User: One glutamate on my target, a DUF1569 domain-containing protein from a Flavobacteriales bacterium, is surrounded by side chains from both chains of an antibody Fv. What holds it, and what else does the antibody touch?
Target: MRTLLQPSDYEYVLTRLNALKGSQTRLWGTMTVGQMLQHCRRQVEMALGEIPTKPMFPRPIQWLSKITFGYYIPWSKNLVTAPEMVAKDDVAFDAEHEQLISIISKFMESDEFHPHPIFGHLTKEDWGLIIYKHLDHHLRQFGT
Starting antibody: VH: DVQLQESGPSLVKPSQTLSLTCSVTGDSLKRRSFSWIRKFPGNRLEYMGYVDKGGITFYNPSLKSRISITRDTSKNQYYLDLNSVTTEDTATYYCANIKLSYWGQGTLVTVSA VL: DIVLTQSPATLSVTPGNSVSLSCRASQSVFIAVHWYQQKSHESPRLLIKYNKDLVSGIPSRFSGSGSGTDFTLSINSVETEDFGMYFCQQALKLLRTFGGGTKLEIK

Predicted complex (target, then binder):
């Protein structure tokens, strides 16, 4: 399994993020590239506790969801929940691009993390796997 | 209150292995990630690498064939080994956390015949 | 490797005056720049993280600005305790790199 904590995997993701352009078009779903970047940024903010979250499920369901949908079940192109906010303005791309890359750098330097609303308590190792999976899914969504 | 302290030889001969220890107090290696940095004569700083709290390492590519960073979580210590040193490895060596917000005092290591 | 170039190499200032220290990156590092102070016989001290975030306990006369490739550390009304070396560092790549430093010295 690839993880953000493996140096080669981190560099691979960073290269793909740096190749994105504001004009990039999606291969599936409904998000613009700017909305995708914001969506990915919010997940990393959850990990770092920069967005308040509440558990959605009891602990046994959180654990089962982590094992199944977090790690082992491949995400389909349409499994991902609809994006939070549709931004139609290309100006949002530059700001969200900078913010996503910066928050990923903060993640790499952090040793303290917060629970996932679906998966519950996650280690840095768990977050590294899930964030990589999420970034890879959406980067493929935009042809990178 | 986190404290980091470097220890090891101050003089190493060329072609030998430089081995340093960083002793950590006030925090746990199981919970934190740590780095080695060195400062050459002339004030140039070079990042050498890290070991994360899960044991994953990253090494400066210019050192990758010669460097090893290891740890012993039971002693709350982590280590630098640099093989095949030359006089160009003479520097003050620092341990620090991964954020580089807490640094040890530094230890000067001279590589000389 | 991302190269950071600091200028000037030495900056002489009378206490009470303000100064700006430059750090230029060979490629964009967005806002992933940290600033350090190192006084003689001391370890580096982190002043500012991620370009603008002042570390707890650092005086408010220190501030960071810029983005991308050009970054500035500003010290308003320099005090005698501020003299020493200043380094910038990029945190974008796993291989962190440091600038060559600026020596801030009295007049």
């Amino acid at each position: 399994m690839r993880t953000l904590l493996q140096p080669s995997d981190y560099e691979y993701v960073l290269t793909r993020l740096n190749a994105l352009k504001g004009s990039q078009t999606r291969l599936w779903g409904t998000m613009t590239v700017g909305q995708m970047l914001q969506h990915c940024r919010r997940q990393v903010e959850m990990a770092l506790g920069e967005i308040p979250t509440k558990p959605m499920f009891p602990r046994p369901i959180q654990w089962l969801s982590k094992i199944t949908f977090g790690y082992y079940i491949p995400w389909s192109k349409n499994l991902v929940t609809a994006p939070e906010m549709v931004a139609k303005d290309d100006v949002a791309f530059d700001a969200e691009h900078e913010q996503l890359i910066s928050i990923i750098s903060k993640f790499m330097e952090s040793d303290e993390f917060h629970p996932h609303p679906i998966f519950g308590h996650l280690t840095k190792e768990d977050w590294g796997l899930i964030i990589y999976k999420h970034l890879d899914h959406h980067l493929r969504q935009f042809g990178t | 209150d986190v404290q980091l302290q470097e220890s090891g030889p101050s003089l190493v001969k060329p072609s030998q292995t430089l081995s340093l220890t960083c002793s950590v107090t006030g925090d746990s290696l199981k919970r934190r990630s740590f780095s080695w940095i060195r400062k050459f004569p002339g004030n140039r700083l070079e990042y050498m690498g890290y070991v994360d709290k899960g044991g994953i390492t990253f090494y400066n590519p210019s050192l990758k064939s010669r460097i090893s960073i290891t740890r012993d979580t039971s002693k709350n210590q982590y280590y630098l080994d640099l093989n095949s040193v030359t006089t160009e490895d003479t520097a003050t060596y620092y341990c620090a956390n991964i954020k580089l917000s807490y640094w040890g005092q530094g230890t000067l290591v001279t590589v000389s015949a | 490797d991302i190269v950071l170039t600091q200028s000037p190499a030495t900056l002489s200032v009378t206490p009470g005056n303000s100064v700006s220290l430059s750090c230029r990156a060979s490629q964009s590092v967005f806002i992933a720049v940290h600033w350090y102070q190192q006084k003689s016989h001391e370890s580096p001290r982190l002043l500012i993280k991620y370009n603008k975030d002042l570390v707890s306990g650092i005086p408010s006369r220190f501030s960071g600005s810029g983005s991308g490739t050009d970054f500035t550390l500003s010290i308003n009304s320099v005090e005698t305790e501020d003299f020493g070396m200043y380094f910038c560092q990029q945190a974008l790549k796993l291989l962190r790199t440091f600038g060559g430093g600026t020596k801030l010295e009295i007049k």

Expert: That is target E109, numbering sequentially along each chain. Light-chain H34 and Y50 hydrogen-bond to it, light-chain R96 forms a salt bridge, and heavy-chain I98 and K99 pack against it. The light chain also covers the target's helices around Y10 and I101, while the heavy chain reaches the loops at L5 and D111. All structures and outcomes here come from computational prediction, not from experiment. Each mutant is compared with the baseline, the best design up to that point.

User: What does light-chain R96K do?

Expert: R96 pairs with target E109. Computed binding stays about level, so the baseline stands. Lysine keeps the salt bridge, suggesting that either positive side chain serves.

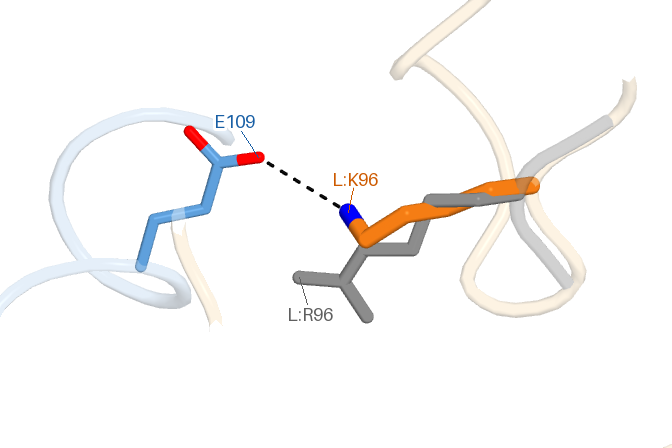
Light-chain R96K beside target E109, with the old side chain gray, the new one orange and the target's residues blue. Each close-up shows one of several predicted models, with close polar atoms joined by dashes; the discussion ignores those that don't recur across predictions.

User: What about heavy-chain I56Y?

Expert: I56 rests on target L5. Predicted affinity is about the same, and the substitution is not kept. Tyrosine reaches target T3 and Q6 as well, but that extra coverage apparently adds little.

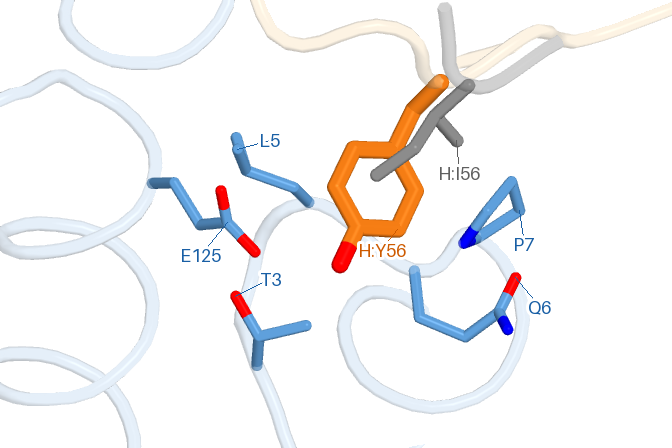
Heavy-chain I56Y near target T3, L5, Q6 and P7.

User: And light-chain F30Q?

Expert: F30 lies across target H97, E98 and I101. The mutant is predicted to bind worse, so phenylalanine stays. Glutamine misses H97, and light-chain A91 loses its backbone hydrogen bond to target S105. A broad ring probably covers this helix surface better than a flexible polar side chain.

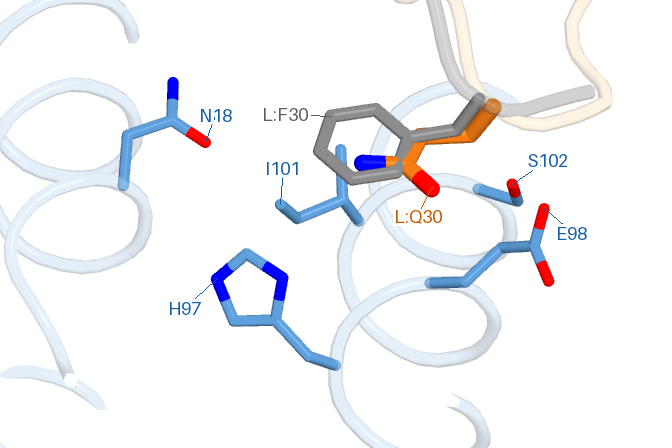
Light-chain F30Q with target H97, E98 and I101.

User: How does heavy-chain I56L fare?

Expert: The isoleucine's partner is target L5. No real change in affinity is expected, and the baseline holds. Leucine makes the same contact, so branching seems unimportant here.

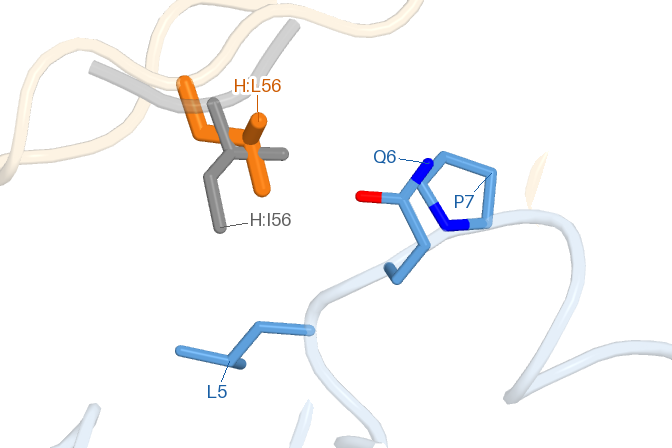
Heavy-chain I56L next to target L5, Q6 and P7.

User: What happens with light-chain I31L?

Expert: I31 packs against target E98 and S102. The substitution is expected to enhance affinity, and this mutant becomes the baseline. Leucine still touches E98 and gains a hydrogen bond to S102 involving the backbone, although heavy-chain K53 stops packing on target D111. Moving the branch farther from the main chain may let the loop settle against the helix.

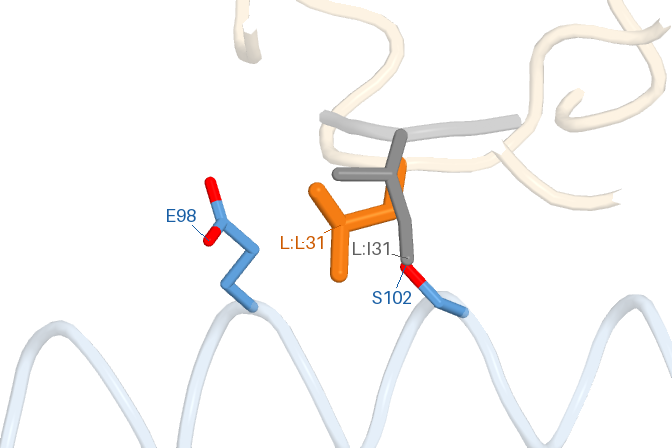
Light-chain I31L with target E98 and S102.

User: What about heavy-chain D52N?

Expert: D52 only grazes target L5. Computed binding is essentially unchanged, so aspartate remains. Asparagine is just as peripheral, which probably explains why removing the charge matters little.

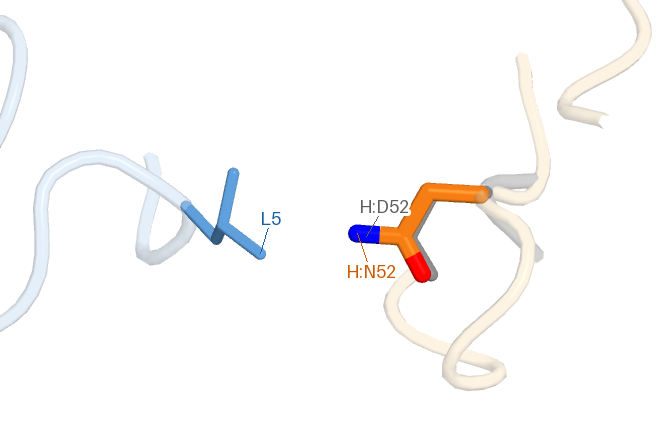
Heavy-chain D52N near target L5.

User: And light-chain A91D?

Expert: A91 makes a backbone hydrogen bond to target S105. Computed binding goes down sharply, and the mutant is set aside. The complex can no longer be modelled with confidence, so its contacts are unknown. A carboxylate confined near S105 and the acidic target E109 is a plausible cause.

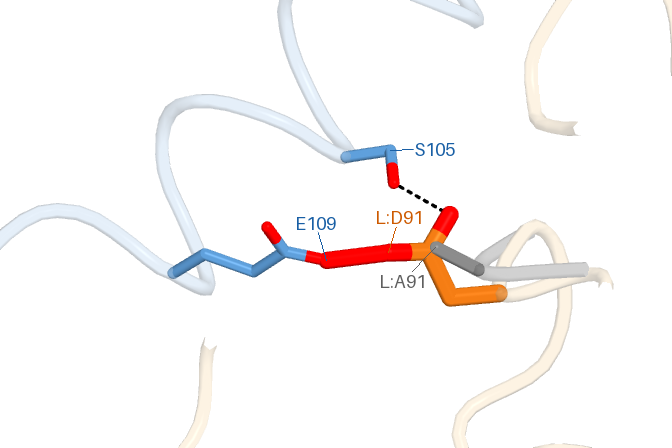
Light-chain A91D with target S105 and E109.

User: What does light-chain Y50W/A91I/L92I do?

Expert: Y50 packs on target S105 and K106 and hydrogen-bonds to their backbone and to E109. A91 bonds to target S105, while L92 touches target L14 and makes a backbone hydrogen bond to Y10. The combination is expected to hurt, and none of it is kept.

Tryptophan packs on target S102, S105 and K106 but loses the tyrosine's hydrogen bonds. Both isoleucines retain their backbone bonds, with I92 touching target I101 instead of L14. Light-chain L31 also loses its bond to target S102, and light-chain K93 leaves L14. The missing hydroxyl is a likely contributor, though its effect is not isolated.

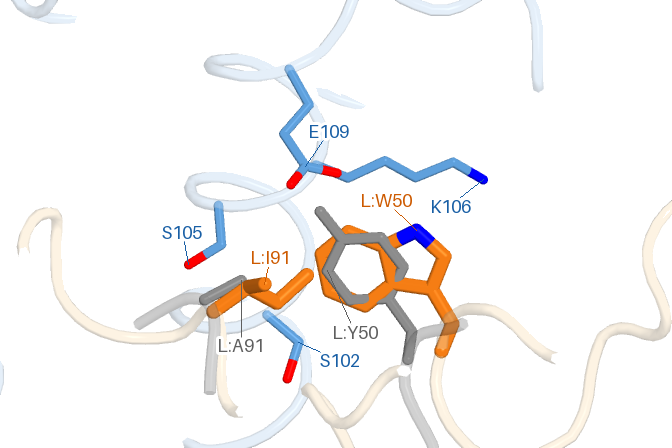
Light-chain Y50W/A91I with target S102, S105, K106 and E109.

User: How about heavy-chain R32V/light-chain L94E?

Expert: R32 touches target D111 and E112, forming a salt bridge with the latter, and L94 sits on target P7 and Y10. This mutant is predicted to bind much worse, leaving the baseline in place. No reliable docked arrangement emerges. It removes a positive charge beside acids and puts a negative one on a hydrophobic patch, and either could be responsible.

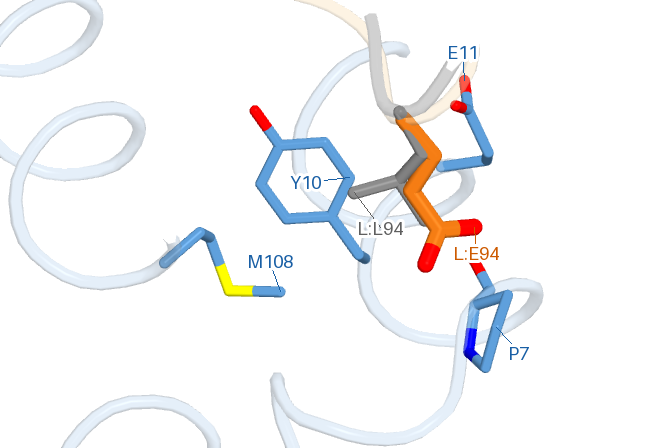
Light-chain L94E laid onto the earlier design's pose, near target P7, Y10 and E11.

User: And light-chain L31N?

Expert: L31 packs on target E98 and has the backbone bond to S102. The substitution is expected to reduce affinity, so leucine stays. Asparagine hydrogen-bonds to both residues, and light-chain L94 gains a backbone bond to target E11. Those gains don't explain the decline, but the new bonds may fail to repay the cost of stripping water from an amide.

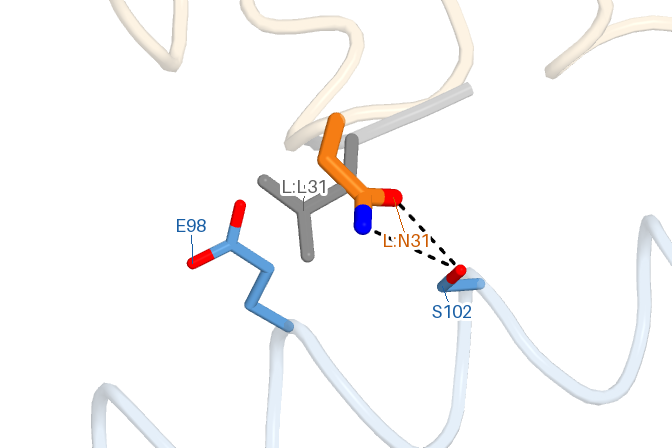
Light-chain L31N with target E98 and S102.

User: What happens with heavy-chain I98Y/light-chain F30Y/L92V?

Expert: I98 touches target E109, F30 covers target H97, E98 and I101, and L92 meets target Y10 and L14. Computed binding goes up, making this the new baseline.

Heavy-chain Y98 extends to target M108, light-chain Y30 adds a hydrogen bond to target N18, and light-chain V92 preserves the leucine's contacts. In the heavy chain, K53 trades packing on target K124 for a salt bridge with E125, R32 loses its bridge to target E112, and I56 leaves target L5. The tyrosines' added reach may account for the gain, but no substitution can be credited individually.

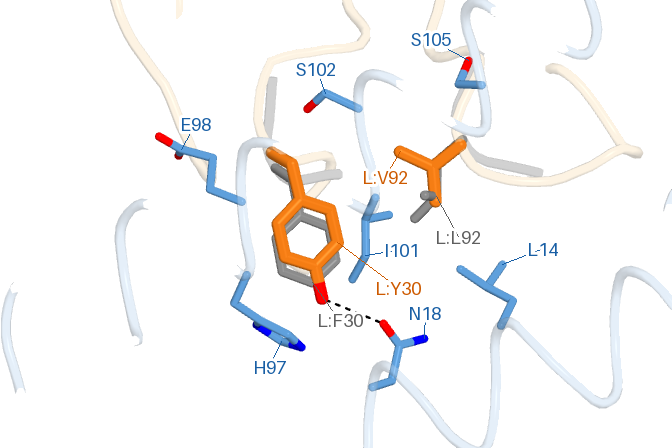
Light-chain F30Y/L92V with target L14, N18, H97, E98 and I101.

User: What about light-chain Y30D?

Expert: Y30 bonds to target N18 and lies over H97, E98 and I101. The mutant is predicted to bind worse and is not adopted. Aspartate loses N18 and H97 and brings a negative charge close to E98. Light-chain V92 picks up target I101, but that apparently cannot offset the lost ring and likely repulsion.

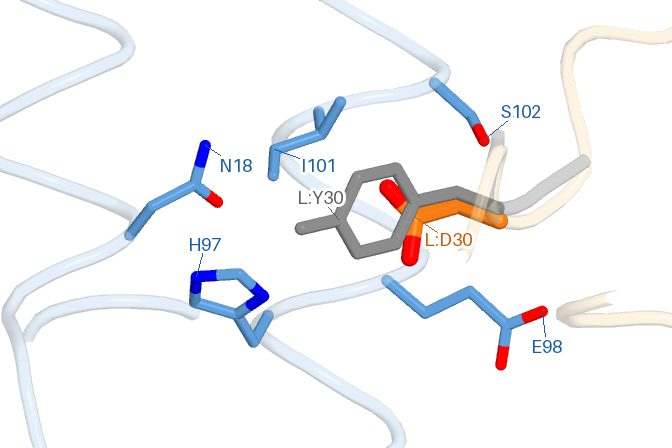
Light-chain Y30D with target N18, H97, E98 and I101.

User: And light-chain Y30H/R96E?

Expert: Y30 spans target N18, H97, E98 and I101, while R96 pairs with target E109. The pair is expected to reduce affinity greatly, so the baseline stands. The prediction gives no trustworthy placement for the antibody. Glutamate facing E109 is the likelier problem, although the smaller histidine ring may contribute.

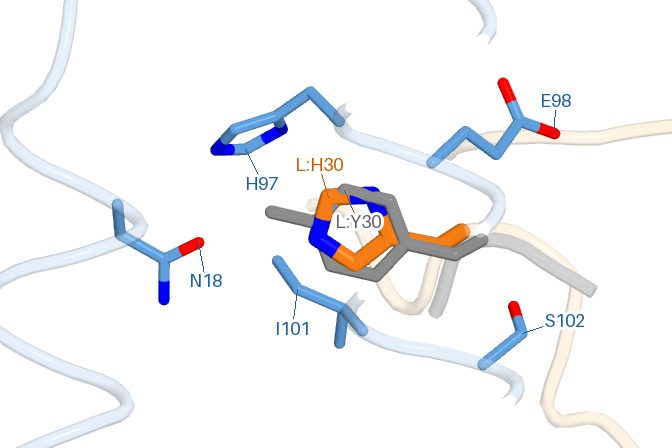
Light-chain Y30H with target N18, H97, E98 and I101.

User: How does heavy-chain K99A/light-chain V33L fare?

Expert: K99 packs against target E109, and V33 has no consistent contact with the target. The pair is expected to help and is carried into the baseline. Alanine still touches E109, leucine makes no lasting contact either, and light-chain R96 loses its salt bridge to E109. The contacts don't explain the gain. Less crowding or a subtly reshaped loop is possible.

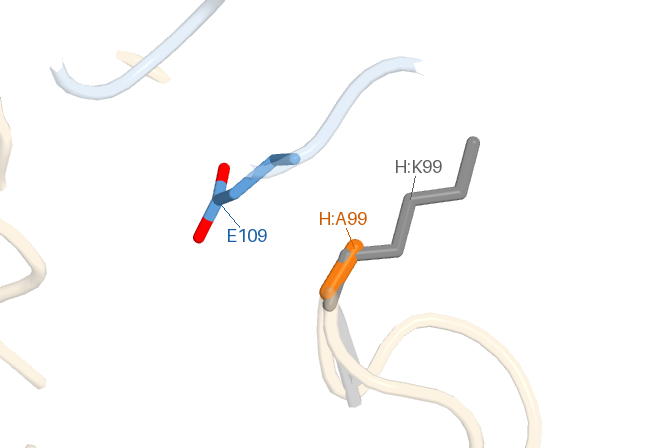
Heavy-chain K99A beside target E109.

User: What does heavy-chain R32K do?

Expert: In this baseline R32 touches only target D111. Predicted binding barely moves, and arginine stays. Lysine makes the same contact, so either long, positive side chain seems adequate.

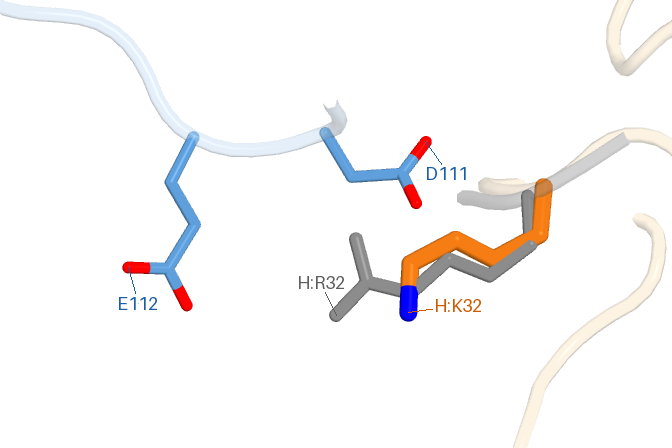
Heavy-chain R32K near target D111 and E112.

User: What about light-chain V92F/L94M?

Expert: V92 packs on target L14 and has a backbone bond to Y10, while L94 rests on target P7 and Y10. Computed binding goes down, and neither substitution is kept. Both retain those contacts, with phenylalanine adding target I101 and methionine a backbone bond to target E11. Light-chain K93 gains a salt bridge to E11, while heavy-chain I56 loses its hold on P7. With mostly added contacts the cause is unclear, though the bulkier or longer side chains may shift the fit.

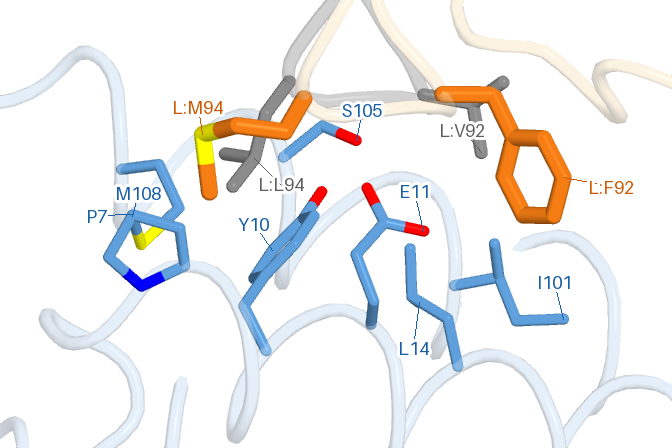
Light-chain V92F/L94M with target P7, Y10, E11, L14 and I101.

User: And heavy-chain I56Y/light-chain Y50S?

Expert: I56 now touches target P7, and Y50 packs and hydrogen-bonds at target S105 and K106 while also bonding to E109. The mutant is predicted to bind worse, so the baseline is unchanged. Neither new residue keeps a stable contact with the target. I56Y alone was neutral in an earlier baseline, which points toward Y50S. Serine has a hydroxyl but is probably too short to deliver it.

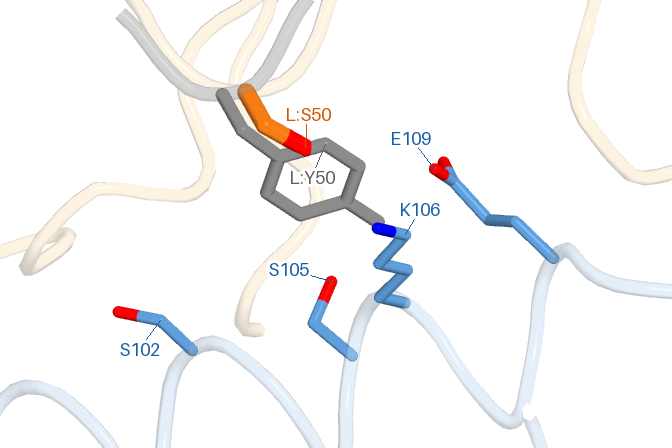
Light-chain Y50S with target S105, K106 and E109.

User: Which design comes out best, and what does this target want from a binder?

Expert: The best carries heavy-chain I98Y/K99A and light-chain F30Y/I31L/V33L/L92V. It is predicted to bind far better than the start, with a confidently modelled interface.
Final antibody: VH: DVQLQESGPSLVKPSQTLSLTCSVTGDSLKRRSFSWIRKFPGNRLEYMGYVDKGGITFYNPSLKSRISITRDTSKNQYYLDLNSVTTEDTATYYCANYALSYWGQGTLVTVSA VL: DIVLTQSPATLSVTPGNSVSLSCRASQSVYLALHWYQQKSHESPRLLIKYNKDLVSGIPSRFSGSGSGTDFTLSINSVETEDFGMYFCQQAVKLLRTFGGGTKLEIK

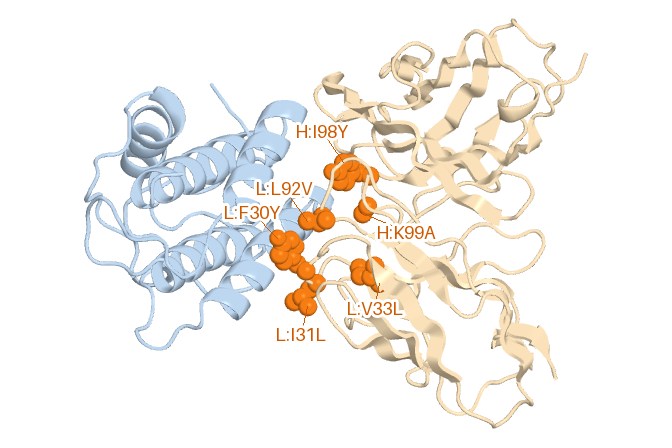
The whole final complex, with the target pale blue, the antibody pale orange and side chains that differ from the start as orange spheres.

The predictions favor hydrogen-bond donors and close packing around target E109. Light-chain H34 and Y50 supply the bonds, with the tyrosine also gripping target S105 and K106, and heavy-chain Y98 and A99 supply the packing. A salt bridge to E109 appears dispensable.

Along the helices, they favor an aromatic ring at light-chain 30 over target H97, E98 and I101, with tyrosine also reaching N18. Leucine is preferred at light-chain 31. The best design keeps alanine at light-chain 91 and modest aliphatic side chains at 92 and 94, facing target P7, Y10 and L14. At the edges, heavy-chain R32 and K53 suit target D111 and E125, while heavy-chain 52 and 56 tolerate the single substitutions tried.

The clearest thing to avoid is added negative charge against this acidic site. Every mutant with a new acid, at light-chain 30, 91, 94 or 96, is predicted to bind worse, though the last two come with other substitutions. Extra contacts alone are not enough to raise predicted affinity.